Interface mutations in a minibinder against a VapC family toxin

The binder covered a largely helical surface of a type II toxin-antitoxin system VapC family toxin from Synechococcaceae. Tryptophans, leucines and a proline–valine loop gave this surface a nonpolar character, while glutamates and an aspartate supplied negative charge.

Target sequence: MKLLLDSHVLLWWWCCPALLSSKVQALLQALDQPVVVSAATLWELSRAVENGELPELAPVVWELPQLVLDEGFAILAIHAQHSLLAGQWHTRGKHPQPDAADRCLLAQAQSEGLSLVSSDLALRGHGVPVIW

Starting binder, 70 residues: SERLRELRLRELAREFERAKRELGEIGDRASEFLIFNMERALRRARRGGEQALRVFARRIRLAERYVAEQ

Predicted structure:
């Protein structure tokens, strides 16, 4: 089982681990299962730093990839099929439409066979396992 | 090599304490983040492992760079 982190999970891991469930904290500490971080998450964090929304990370924005690797996590690139699947992501009205970042994560998780780590219950039911 | 690692850890711990004091004087959100992440890296380095020691050193250098830029 490989784990894909929601952007908030990575941010909370670095800034406020108490916001993570005890299950997720244990998973990230033990690293018995591979953990990956999407390049989409890095883009989102970099944008938030540029916009002044994350002053905590401003000193290290260019080192974020290394900080991810230092945790023992891997970085998952965005491939063309991820982009196409995210763009075609459809809920048929049964679920709210995920935003672009969430669609990318769902698409990557589906395409690469990953389990998504997220507290957002709205991401459940999209055919991707969600852990919290 | 364990004795060498322990010597390195003690040297890095001194650098960490200096960086932590300087960041505490700045007191902004970036400084709090840098302190928190250095402390976590220190705890991992004390449990052992050469990689954990390299991570601790890297976190100290990032903190020192931020202090120097202020």

Binder helix 2 lay against target W13 to P17 and P55 to V60 and reached E71, while helix 3 ran from target P59 to E71. Each design was made from the incumbent, the best design up to that point, and compared with it. All structures and effects came from computation, with outcomes judged by interface scores, and none was measured experimentally.

1. N37→R, in helix 2, made the design far less likely to bind, by the model. The asparagine had donated a hydrogen bond to the backbone of target W14. Arginine instead rested against W14 and paired with target E71, while binder R40 lost its own E71 salt bridge and binder F33 lost target V60. The longer side chain apparently gave up a well-placed bond to compete for an occupied carboxylate.

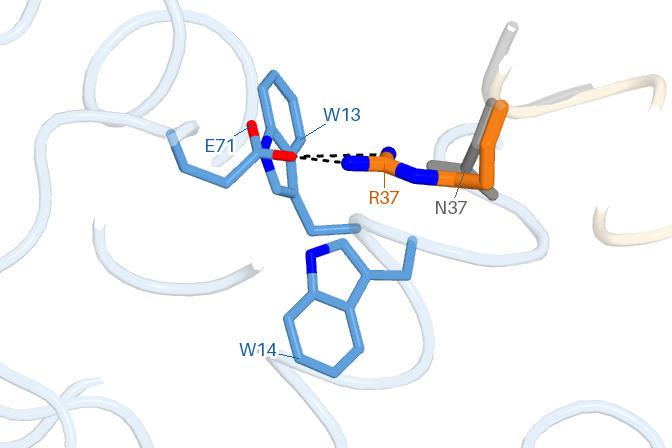
N37→R with target W13, W14 and E71, showing the old side chain in gray, the new one in orange and target residues in blue. Throughout, dashed lines are the polar contacts of just the one model drawn; the text goes by what most predictions agree on, which may be fewer bonds.

2. A30→I + L34→Y + R65→K came out far behind in the prediction. In helix 2, I30 extended its contact from target P59 to P55 and E56, where binder R29 lost its packing, and Y34 met target V60 in place of P59. In helix 3, K65 kept neither the arginine's hydrogen bond to the target P59 backbone nor its salt bridge to E63. The cost could not be assigned to any one mutation.

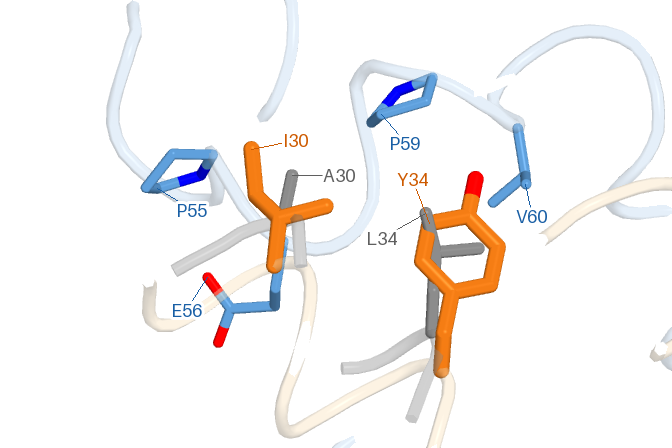
A30→I and L34→Y with target P55, E56, P59 and V60.

3. With N37→H, predicted binding was weaker. Histidine touched target W14 but, like arginine, missed its backbone, and binder F33 again lost target V60. Both replacements suggested that asparagine's short amide had the reach and geometry this hydrogen bond required.

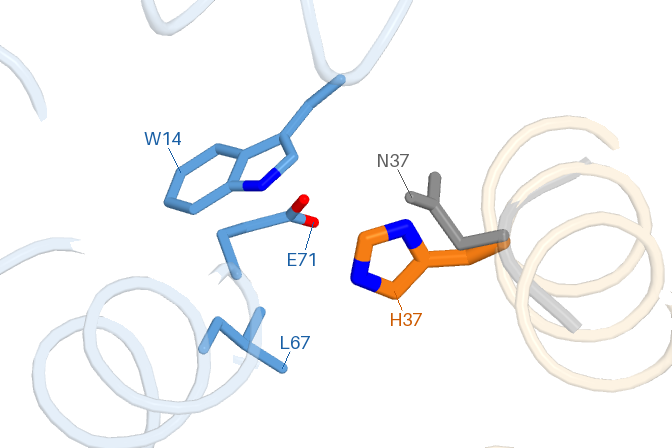
N37→H with target W14, L67 and E71.

4. L34→F, in helix 2, was predicted to improve binding, and the design became the incumbent. Leucine had reached only target P59, whereas phenylalanine covered P59 and V60. A broad ring over this nonpolar loop probably outweighed the accompanying losses: binder F33 no longer met target C15 or E56, and binder R40 no longer paired with target E71.

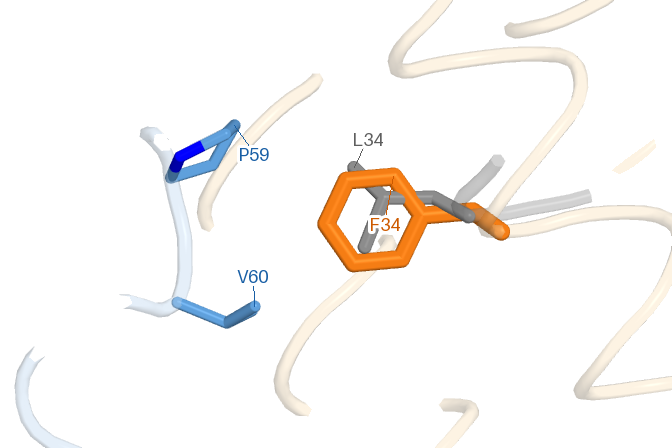
L34→F with target P59 and V60.

5. A30→I + R44→E + R65→K was far inferior by the score. I30 added contact with target P55 as binder R29 lost its packing against target E56. E44, in helix 2, replaced a salt bridge to target E71 with a potentially repulsive charge, and K65 again lost the links to target P59 and E63. Binder R40 regained its pairing with E71, evidently without compensating.

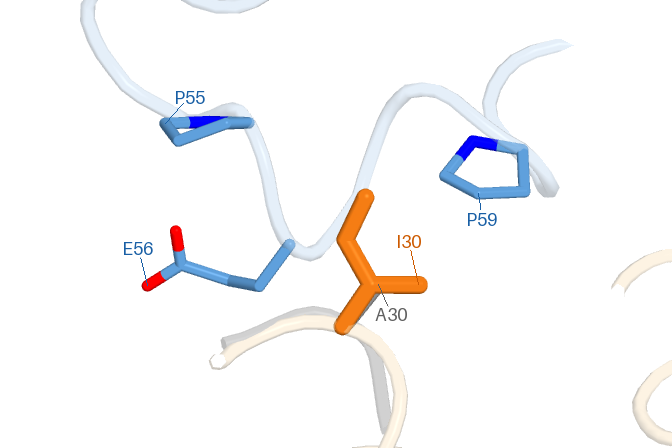
A30→I with target P55, E56 and P59.

6. A30→L was predicted to impair binding severely. Leucine touched target E56 and P59, as alanine had in the incumbent, but binder R29 ceased to lie against target P55 and E56. Together with the isoleucine designs, this suggested that bulk at position 30 crowded its neighbour.

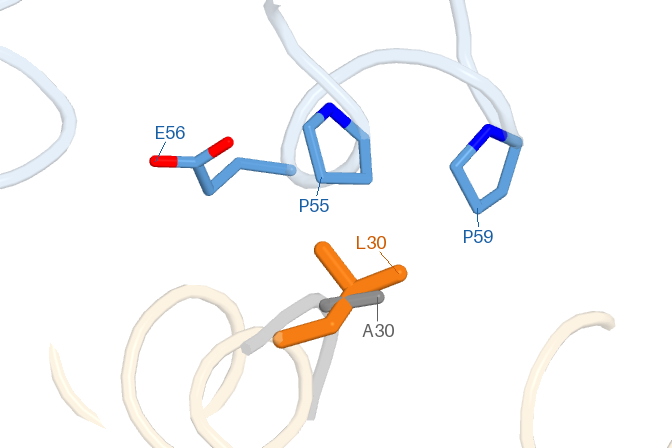
A30→L with target P55, E56 and P59.

7. F36→L, in helix 2, left predicted binding about the same and was not retained. Leucine kept the contact with target P17 and exchanged W14 for C15. This patch seemed to accept an aliphatic side chain as readily as a ring.

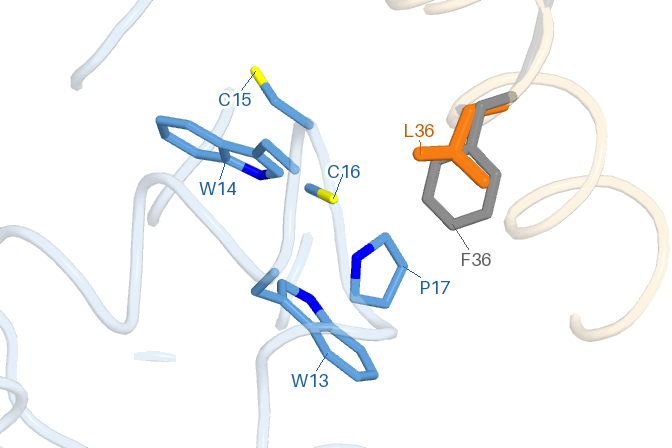
F36→L with target W13, W14, C15, C16 and P17.

8. R43→A, also in helix 2, came out level with the incumbent, which stayed in place. Neither residue engaged the target consistently, which probably explained why removing the charge mattered little.

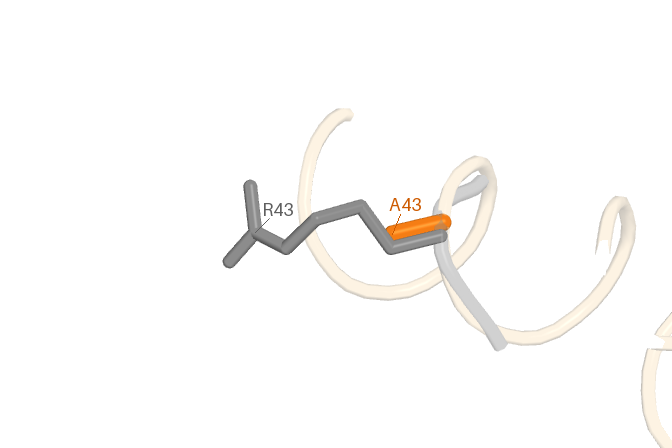
R43→A, with no target residue near enough to be drawn.

9. R58→K + R59→Y + L62→M, all in helix 3, was about equal by the score and was not carried forward. K58 preserved the salt bridge to target D70 but lost the arginine's packing against Q66 and D70. Y59 stayed against target L67 and gave up the salt bridge to E71, which binder R40 picked up. M62 added target L67 to its contacts with V60 and E63. Gains and losses may have cancelled.

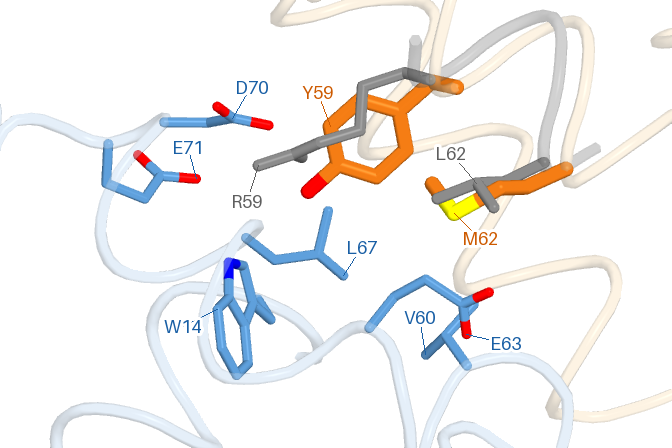
L62→M and R59→Y with target W14, V60, E63, L67, D70 and E71.

10. With Q51→H, in helix 3, the design was about as likely to bind, by the model, and the incumbent remained. Glutamine had only grazed target D70, whereas histidine lay against it and hydrogen-bonded to its backbone. The contacts did not explain the absence of a gain.

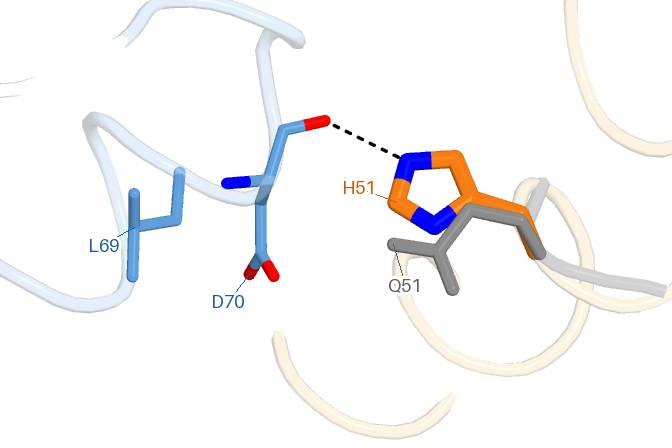
Q51→H with target L69 and D70.

11. Predicted binding was much weaker after R29→I + F33→W + R58→K. In helix 2, I29 stayed against target P55 and E56 but could not form the E56 salt bridge. W33 kept target L57 and V60, reached C15 and L67, and traded packing against W14 for a bond to its backbone. K58 retained only its salt bridge to target D70, and binder L62 lost target V60. The lost charge or crowding by the indole may have been responsible, but neither was isolated.

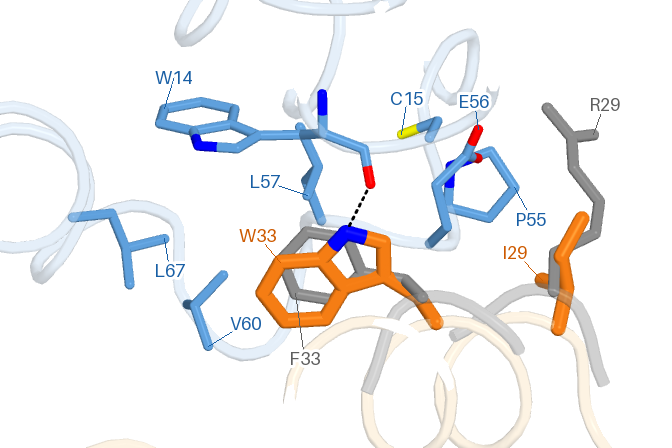
F33→W and R29→I with target W14, C15, P55, E56, L57, V60 and L67.

12. E32→D, in helix 2, made no appreciable difference to the prediction and was not kept. It shortened an acidic side chain that had no lasting contact with the target in either form.

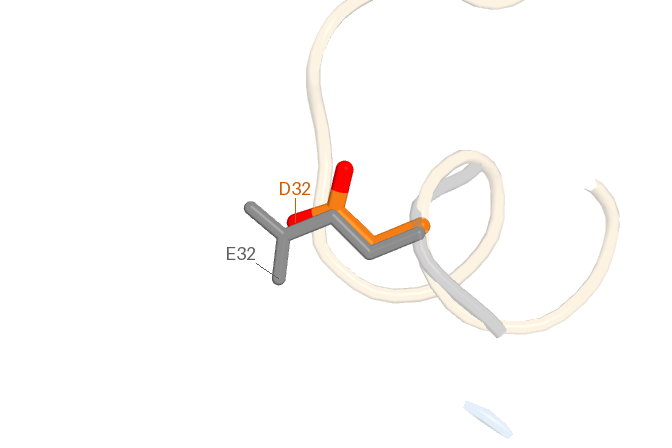
E32→D, with no target residue within drawing distance.

13. The L62→N design was inferior by the score. In helix 3, leucine had lain against target V60 and E63. Asparagine kept only V60, and binder R59 lost its contact with target L67. A smaller, polar side chain probably covered this surface less well than leucine or the methionine of design 9.

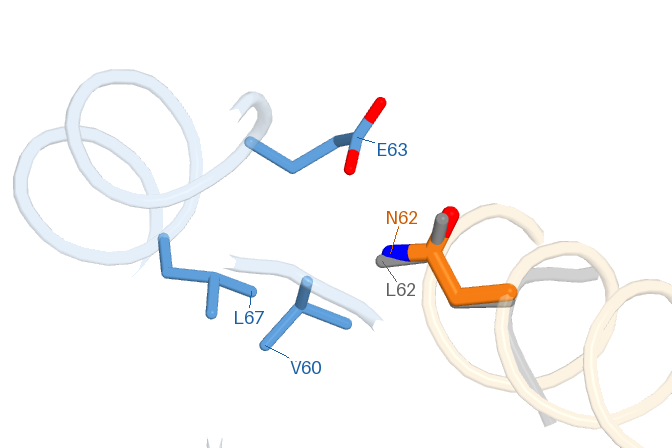
L62→N with target V60, E63 and L67.

14. F34→E came out behind in the prediction. Where the ring had covered target P59 and V60, glutamate merely brushed V60. Binder F33 also shifted from target V60 to C15 and E56, and binder R40 replaced R59 as a partner of target E71. A carboxylate appeared poorly suited to the nonpolar loop.

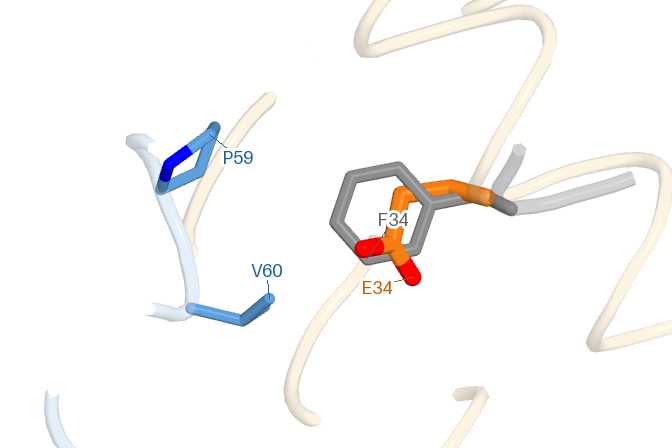
F34→E with target P59 and V60.

15. By the model, R40→I + R59→K + R65→Q was much less likely to bind. I40, in helix 2, lost both the packing and the backbone hydrogen bond at target W13. K59 kept the salt bridge to target E71 but left L67, Q65 held neither target P59 nor E63, and binder L62 lost target V60. Every design lacking binder R65 had fallen far behind, which implicated that arginine, although it was never mutated alone.

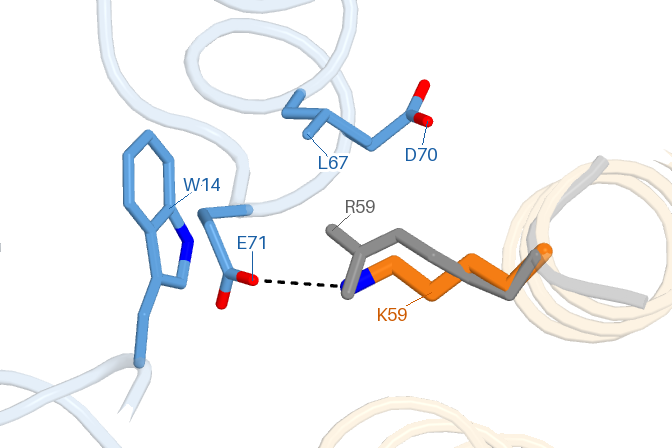
R59→K with target W14, L67, D70 and E71.

16. L7→R + R40→K + R59→Y came out ahead in the prediction and became the incumbent. Position 7, in helix 1, had no persistent target contact before or after. K40 left target W13 and formed a salt bridge with E71, while Y59 gave up its bridge to E71 and stayed against L67. Dividing charge pairing and nonpolar contact between these residues may have helped. However, a similar arrangement in design 9 had brought no gain, and no single mutation could be credited.

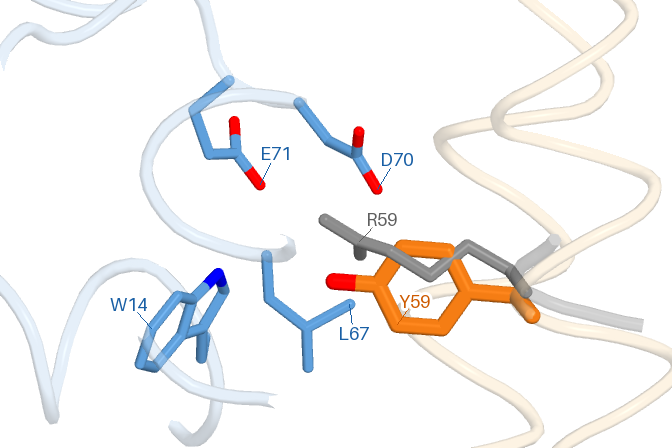
R59→Y with target W14, L67, D70 and E71.

Design 16 was the best overall, carrying L7→R + L34→F + R40→K + R59→Y. It was far superior to the starting binder by the score, and its interface was predicted with confidence.

Final binder: SERLRERRLRELAREFERAKRELGEIGDRASEFFIFNMEKALRRARRGGEQALRVFARYIRLAERYVAEQ

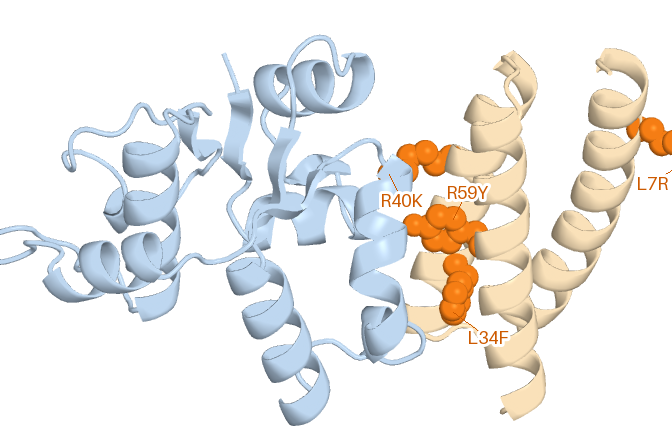
The final complex, with the target in pale blue, the binder in pale orange and side chains that differ from the start as orange spheres.

The predictions favored a nonpolar centre, with binder F33 against target W14, L57 and V60, phenylalanine at 34 over target P59 and V60, and a hydrophobic residue at 62 against target V60 and E63. Binder Y59 and Y66 added contact with target L67 and P59, respectively, and position 36 accepted phenylalanine or leucine. They also favored a small alanine at 30 and hydrogen bonds to the target backbone from N37 and, on less direct evidence, R65. Basic binder residues matched the target's acids, with K40 and R44 at E71, R58 at D70 and R65 at E63, while the mutations tried at 32, 43 and 51 mattered little. By the model, the changes to avoid were bulk at 30, negative charge at 34, larger residues at 37, a small polar residue at 62 and, probably, loss of the arginine at 65.